User: What is the target, and where does the binder sit?

Expert: It is a heavy-metal-associated domain-containing protein from Mucilaginibacter, possibly just one domain of it. The binder, a nanobody, is modelled against a mostly helical surface. All structures and outcomes here are computed, not measured.

User: Here are the sequences, numbered sequentially rather than by an antibody scheme.

Target: MAASKTILFKTSMKCAGCVASVTPGLDALKEVRSWKADVSGAEKTLTVDAEETAIPIVVAVLEKVGFKAERIS

Starting nanobody: QVQLQESGGGLVQAGGSLRLSCAASGNTDDIIFTGWYRQAPGKERELVAGISSSGRTAYADSVKGRFTISRDNAKNTVYLQMNSLKPEDTAVYYCAVLVLDVLLGGRLTAYWGQGTQVTVSS

Each trial is compared with the parent sequence, the best design so far. Does D30W/L98V disrupt the binder's association with the target?

Expert: Yes, predicted association is severely disrupted. In the parent, CDR1's Asp30 forms a salt bridge with target Lys64, and CDR3's Leu98 rests against target Ile57. Tryptophan lacks the charge and valine has less reach, but the variant has no reliable pose to show which matters.

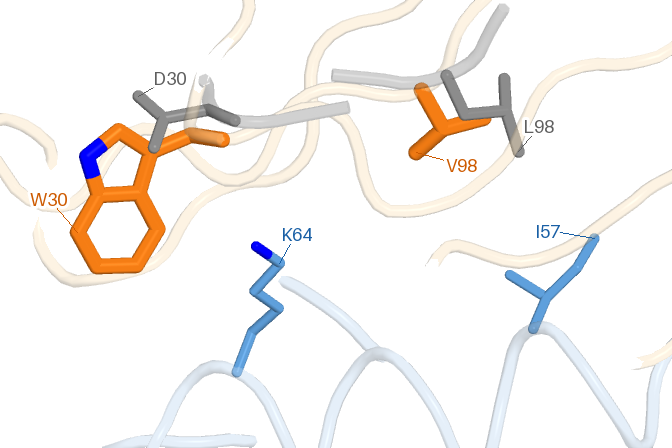
D30W/L98V near target Ile57 and Lys64, with old side chains gray, new ones orange and target residues blue. Here and below, any dashes link polar atoms that lie close in one sampled model; the description keeps to bonds found in a majority of the models.

User: Does I32M/F33M reduce affinity?

Expert: Yes, predicted affinity falls sharply. In CDR1, Ile32 lies against target Ala60, Val61 and Lys64, and Phe33 against target Ile57. The methionine variant cannot be placed confidently, so this patch may need firmer shapes than flexible chains offer.

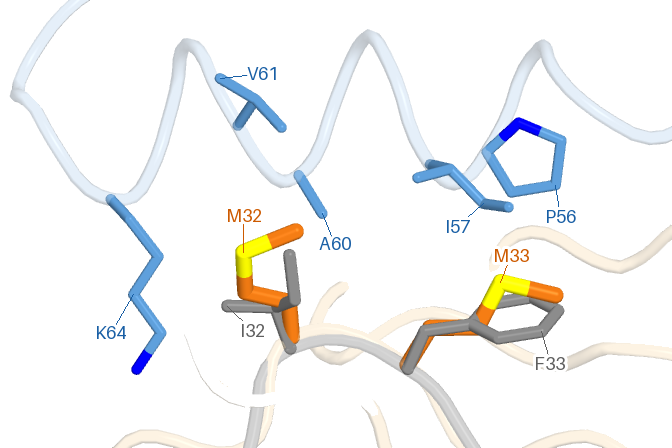
I32M/F33M beside target Ile57, Ala60, Val61 and Lys64.

User: Evaluate S54M/R56H: better binder, worse, or equivalent?

Expert: A worse binder, as modelled. In CDR2, Ser54 hydrogen-bonds to target Glu63, while Arg56 forms a salt bridge with it and touches target Pro56 and Val59. Met54 merely rests on Val59 and Glu63, and His56 keeps only Pro56. Leaving the carboxylate without either polar partner probably explains the loss.

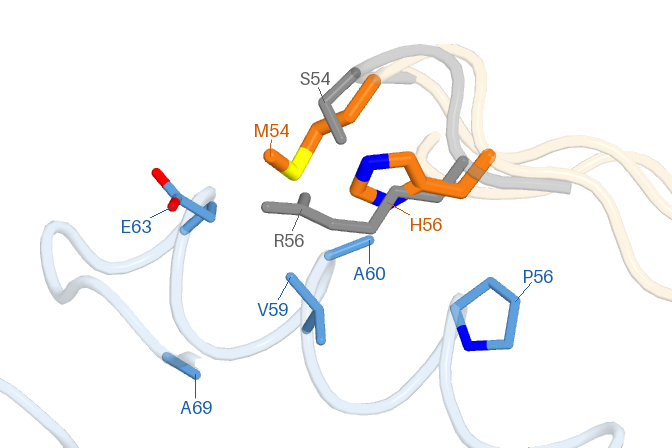
S54M/R56H with target Pro56, Val59 and Glu63.

User: How does F33L/S52F affect affinity?

Expert: Predicted affinity decreases greatly, and no dependable pose emerges. Leucine removes the aromatic ring that meets target Ile57, while phenylalanine may crowd target Pro56 where CDR2's small Ser52 fits.

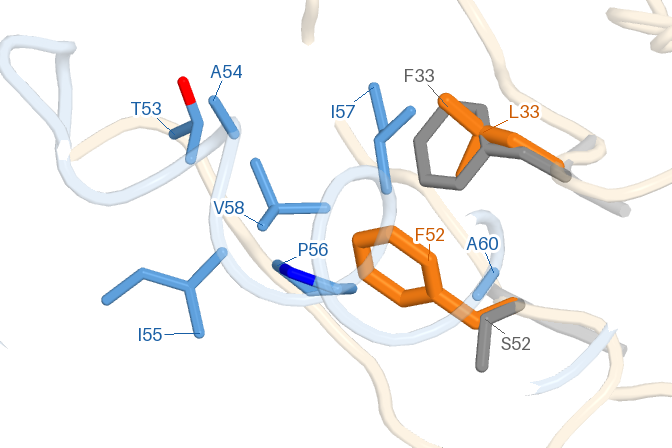
F33L/S52F laid onto the parent's pose, near target Pro56 and Ile57.

User: Is complex formation favoured or disfavoured by F33W/S54P?

Expert: Disfavoured in the prediction, with the pose uncertain. Tryptophan enlarges the ring facing target Ile57, and proline removes the hydroxyl that bonds to target Glu63 while constraining CDR2. Either could be responsible.

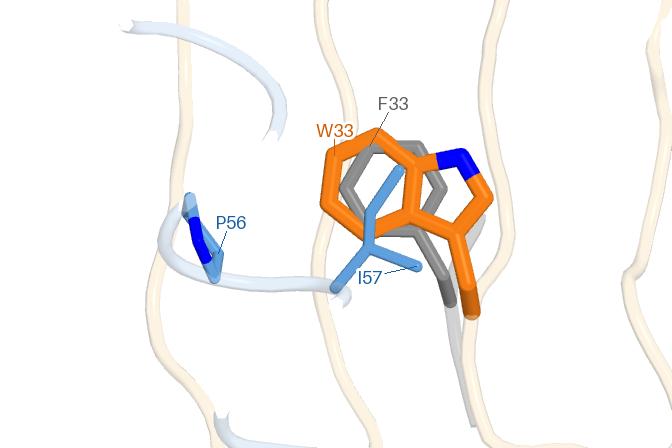
F33W beside target Pro56 and Ile57.

User: Does S54H/R56K disrupt association?

Expert: Yes, the predicted disruption is large, leaving no trustworthy pose. Both substitutions replace partners of target Glu63. Lysine keeps arginine's charge, so charge alone seems insufficient, at least with histidine replacing serine nearby.

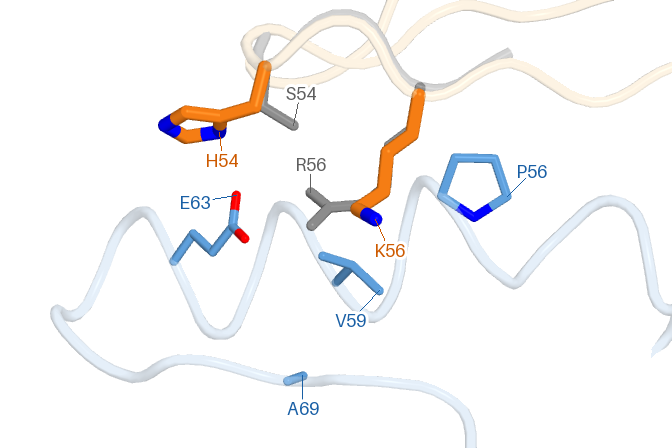
S54H/R56K with target Pro56, Val59 and Glu63.

User: Does D30S/L108Y reduce affinity?

Expert: Yes, computed affinity drops steeply, and the binder has no settled placement. Serine gives up the salt bridge to target Lys64. Tyrosine may also be too bulky where CDR3's Leu108 nestles against target Ala28 and Leu29.

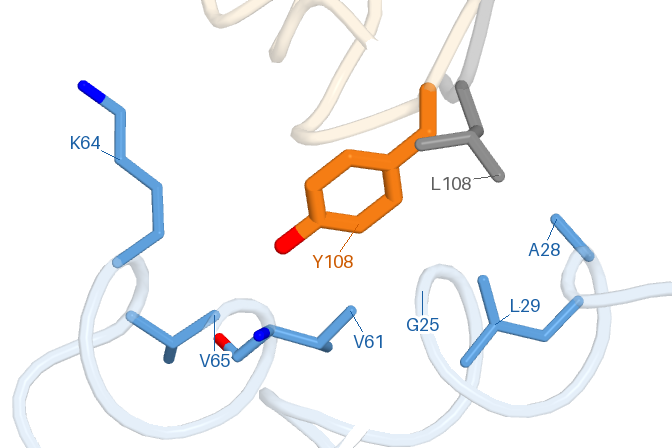
L108Y laid onto the parent's pose, near target Ala28 and Leu29.

User: Is S54R/G105I better, worse, or equivalent?

Expert: Much worse, by prediction, with no reliable pose. Arginine could in principle pair with target Glu63, but is far longer than the serine bonded there. CDR3's Gly105 only grazes target Pro24, though isoleucine could restrict the loop's shape.

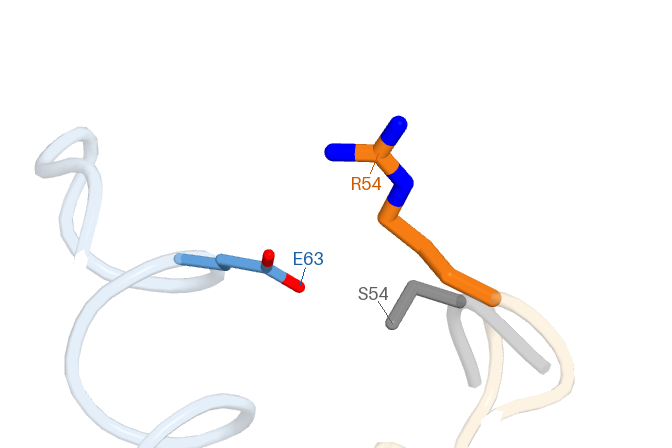
S54R beside target Glu63.

User: Evaluate the effect of R56V/V102K on affinity.

Expert: Predicted affinity decreases. Val56 keeps target Pro56 but loses Val59 and the Glu63 salt bridge. CDR3's Val102 packs against target Lys64, whereas Lys102 only skims Lys64 and Val65, perhaps repelled by the like charge. Binder Leu100 also loses target Val61.

The gains apparently cannot compensate: binder Phe33 reaches target Pro56, binder Tyr37 hydrogen-bonds to target Glu31, and the binder's own Lys64 pairs with target Glu52.

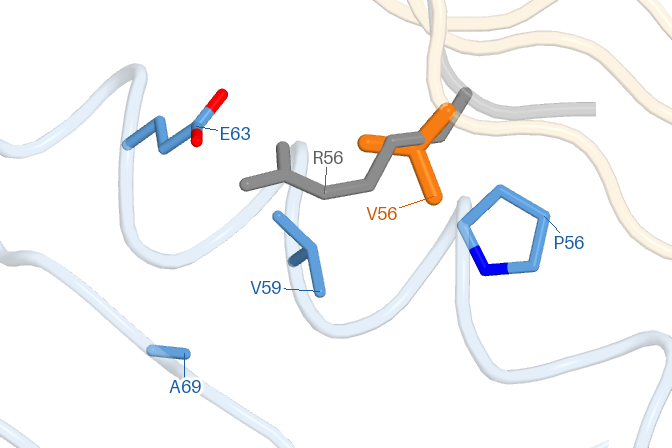
R56V with target Pro56, Val59 and Glu63.

User: Does F33L/A58V favour or disfavour complex formation?

Expert: It is predicted to disfavour it strongly, with no convincing pose. The ring against target Ile57 is removed again, and branched valine may not fit where CDR2's Ala58 meets target Thr53 and Pro56.

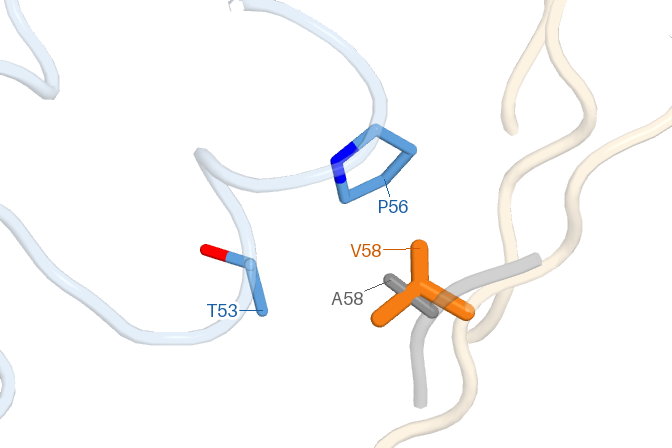
A58V beside target Thr53 and Pro56.

User: Does G106D/L108Q disrupt association?

Expert: Yes, modelled association is disrupted. In CDR3, Gly106 brushes target Pro24 and Gly25, whereas Asp106 brushes Ala28. Gln108 trades leucine's packing on target Ala28 and Leu29 for a hydrogen bond to Glu31.

The binder seems to shift. Its Leu100 and Val102 gain target Gly25 and Val61 respectively, but its Asp30 loses target Lys64, its Ile32 loses target Ala60, and its Arg107 approaches the like-charged target Lys30. Those costs probably outweigh the gains.

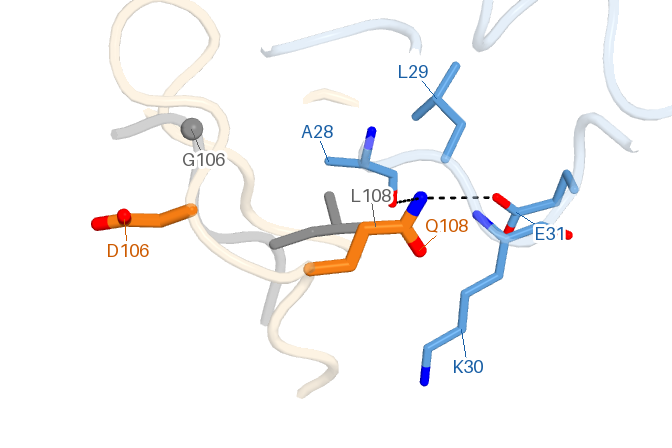
G106D/L108Q near target Ala28, Leu29, Lys30 and Glu31, with the parent laid onto the new pose.

User: Does D29N/D30F lower affinity?

Expert: Yes, predicted affinity is far lower, and the pose is unresolved. CDR1 loses two negative charges near target Lys64: Asp29, which hardly touches it, and Asp30, its salt-bridge partner. The latter seems the likelier cause, though it is not isolated.

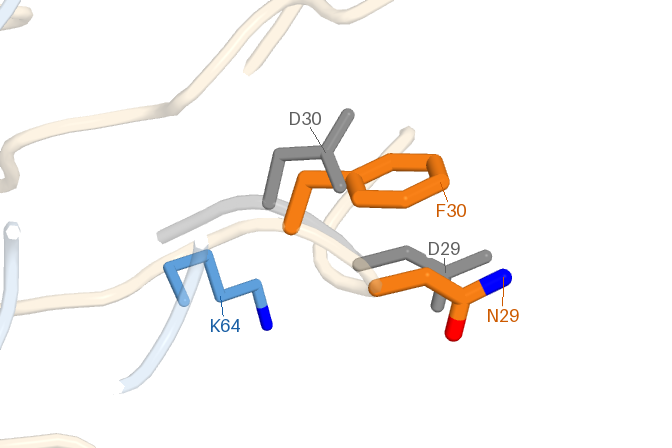
D29N/D30F beside target Lys64.

User: Evaluate Y59L/L98N: better, worse, or equivalent?

Expert: A better binder, as predicted, and it becomes the parent sequence. CDR2's Leu59 grazes target Thr53 as tyrosine does, and Asn98 touches target Ile57 as leucine does, so these contacts explain little. The gain may lie elsewhere: Phe33 adds target Pro56, and framework Tyr37 hydrogen-bonds to target Glu31.

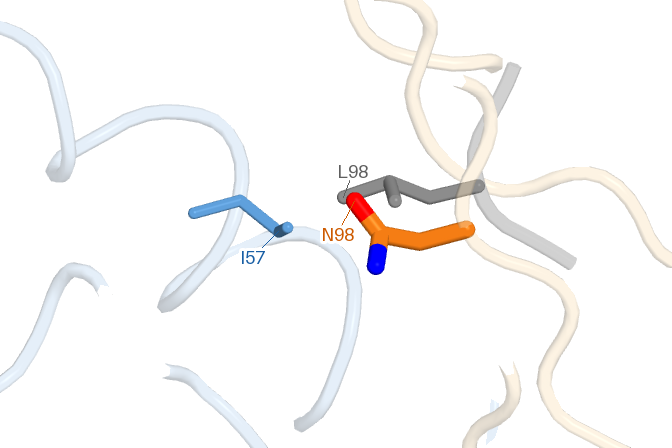
L98N beside target Ile57.

User: What does I32W/R56V do to affinity?

Expert: Computed affinity decreases greatly, and no pose is credible. Tryptophan may overfill Ile32's place against target Ala60, Val61 and Lys64, while valine cannot keep Arg56's salt bridge to target Glu63.

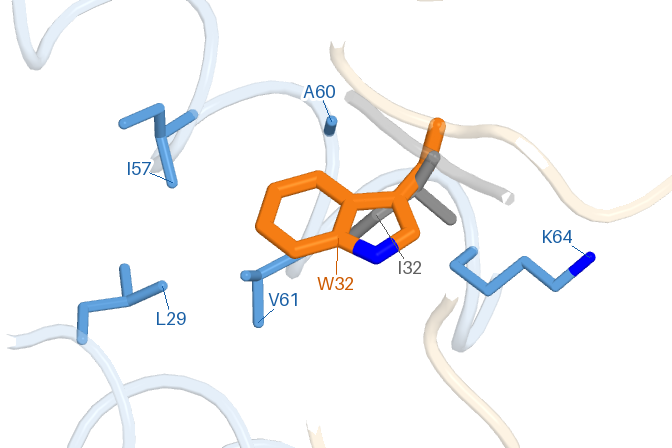
I32W with target Ala60, Val61 and Lys64.

User: Is complex formation favoured or disfavoured by I31V/A58G?

Expert: Favoured in the prediction, so both substitutions join the parent sequence. Neither isoleucine nor valine at CDR1 position 31 makes steady contact. Gly58 touches target Thr53 and Pro56 more lightly than alanine, while framework Tyr37 and Leu47 gain packing against target Glu31. Removing the methyl group may let the framework settle closer.

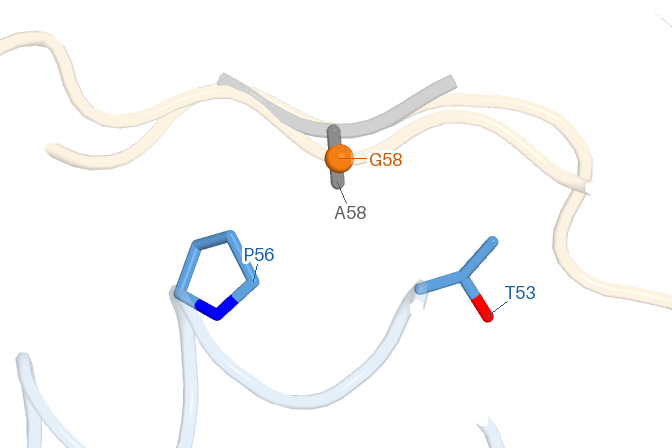
A58G beside target Thr53 and Pro56.

User: Does F33Y/L108F disrupt association?

Expert: Yes, predicted association is heavily disrupted. Yet Tyr33 retains target Pro56 and Ile57, and Phe108 retains target Ala28 and Leu29. Binder Ser54 even regains its bond to target Glu63, absent in this parent, and binder Val102 adds target Val65. The contacts do not explain the loss, though a buried hydroxyl or an oversized ring might.

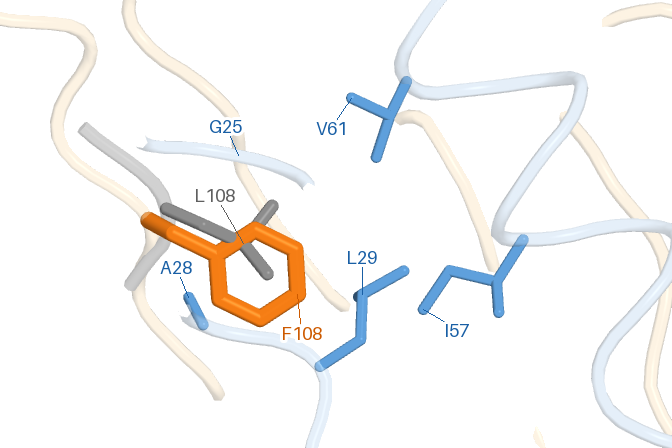
F33Y/L108F is shown at L108F, with target Gly25, Ala28 and Leu29.

User: Does T57I/L104A reduce affinity?

Expert: No, it raises predicted affinity, and both substitutions are kept. CDR2 position 57 only skims target Pro56 before and after, and CDR3 position 104 has no steady contact either way. The effect is probably indirect: Ser54 regains target Glu63 and Leu108 adds target Gly25, although Leu47 loses target Glu31 and Asn98 loses target Ile57.

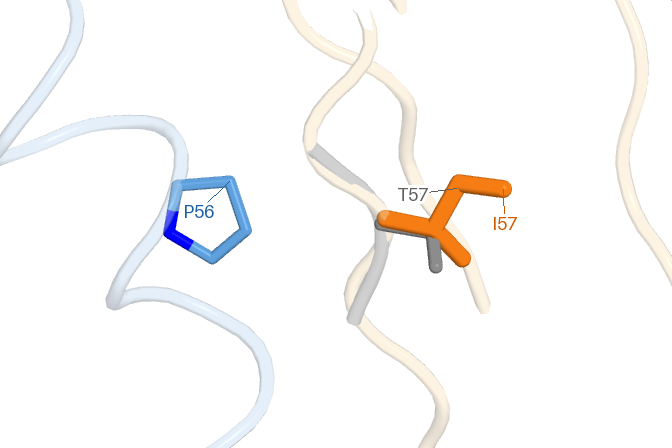
T57I beside target Pro56.

User: Which design is best overall?

Expert: The one carrying I31V/T57I/A58G/Y59L/L98N/L104A, which is predicted to bind far better than the start and has a confidently modelled interface.

Final nanobody: QVQLQESGGGLVQAGGSLRLSCAASGNTDDVIFTGWYRQAPGKERELVAGISSSGRIGLADSVKGRFTISRDNAKNTVYLQMNSLKPEDTAVYYCAVNVLDVLAGGRLTAYWGQGTQVTVSS

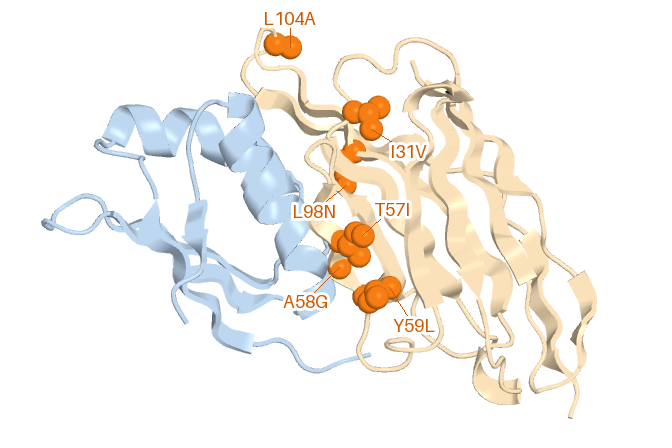
The final complex, with the target pale blue, the binder pale orange and changed side chains as orange spheres.

User: What does this target want from a binder?

Expert: The predictions favour a hydrophobic centre with polar partners around it. Binder Ile32, Phe33, Leu100 and Val102 together cover target Pro56, Ile57, Ala60, Val61 and the side chain of Lys64. Binder Leu108 supplies aliphatic packing against target Gly25, Ala28 and Leu29, with Gly106 making a backbone hydrogen bond to Gly25.

Around these, the models favour acidic Asp30 for target Lys64, small polar Ser54 and long basic Arg56 for target Glu63, and Tyr37's hydroxyl for target Glu31. Framework Leu47 covers target Thr53 and Ala54.

Substitutions always come in pairs, so individual effects remain inferences. Still, the predictions argue against removing either salt bridge, replacing Ile32, Phe33 or Ser54, putting a positive charge at 102, or making 108 aromatic or polar. They favour keeping those anchors and adjusting the periphery, often with smaller side chains.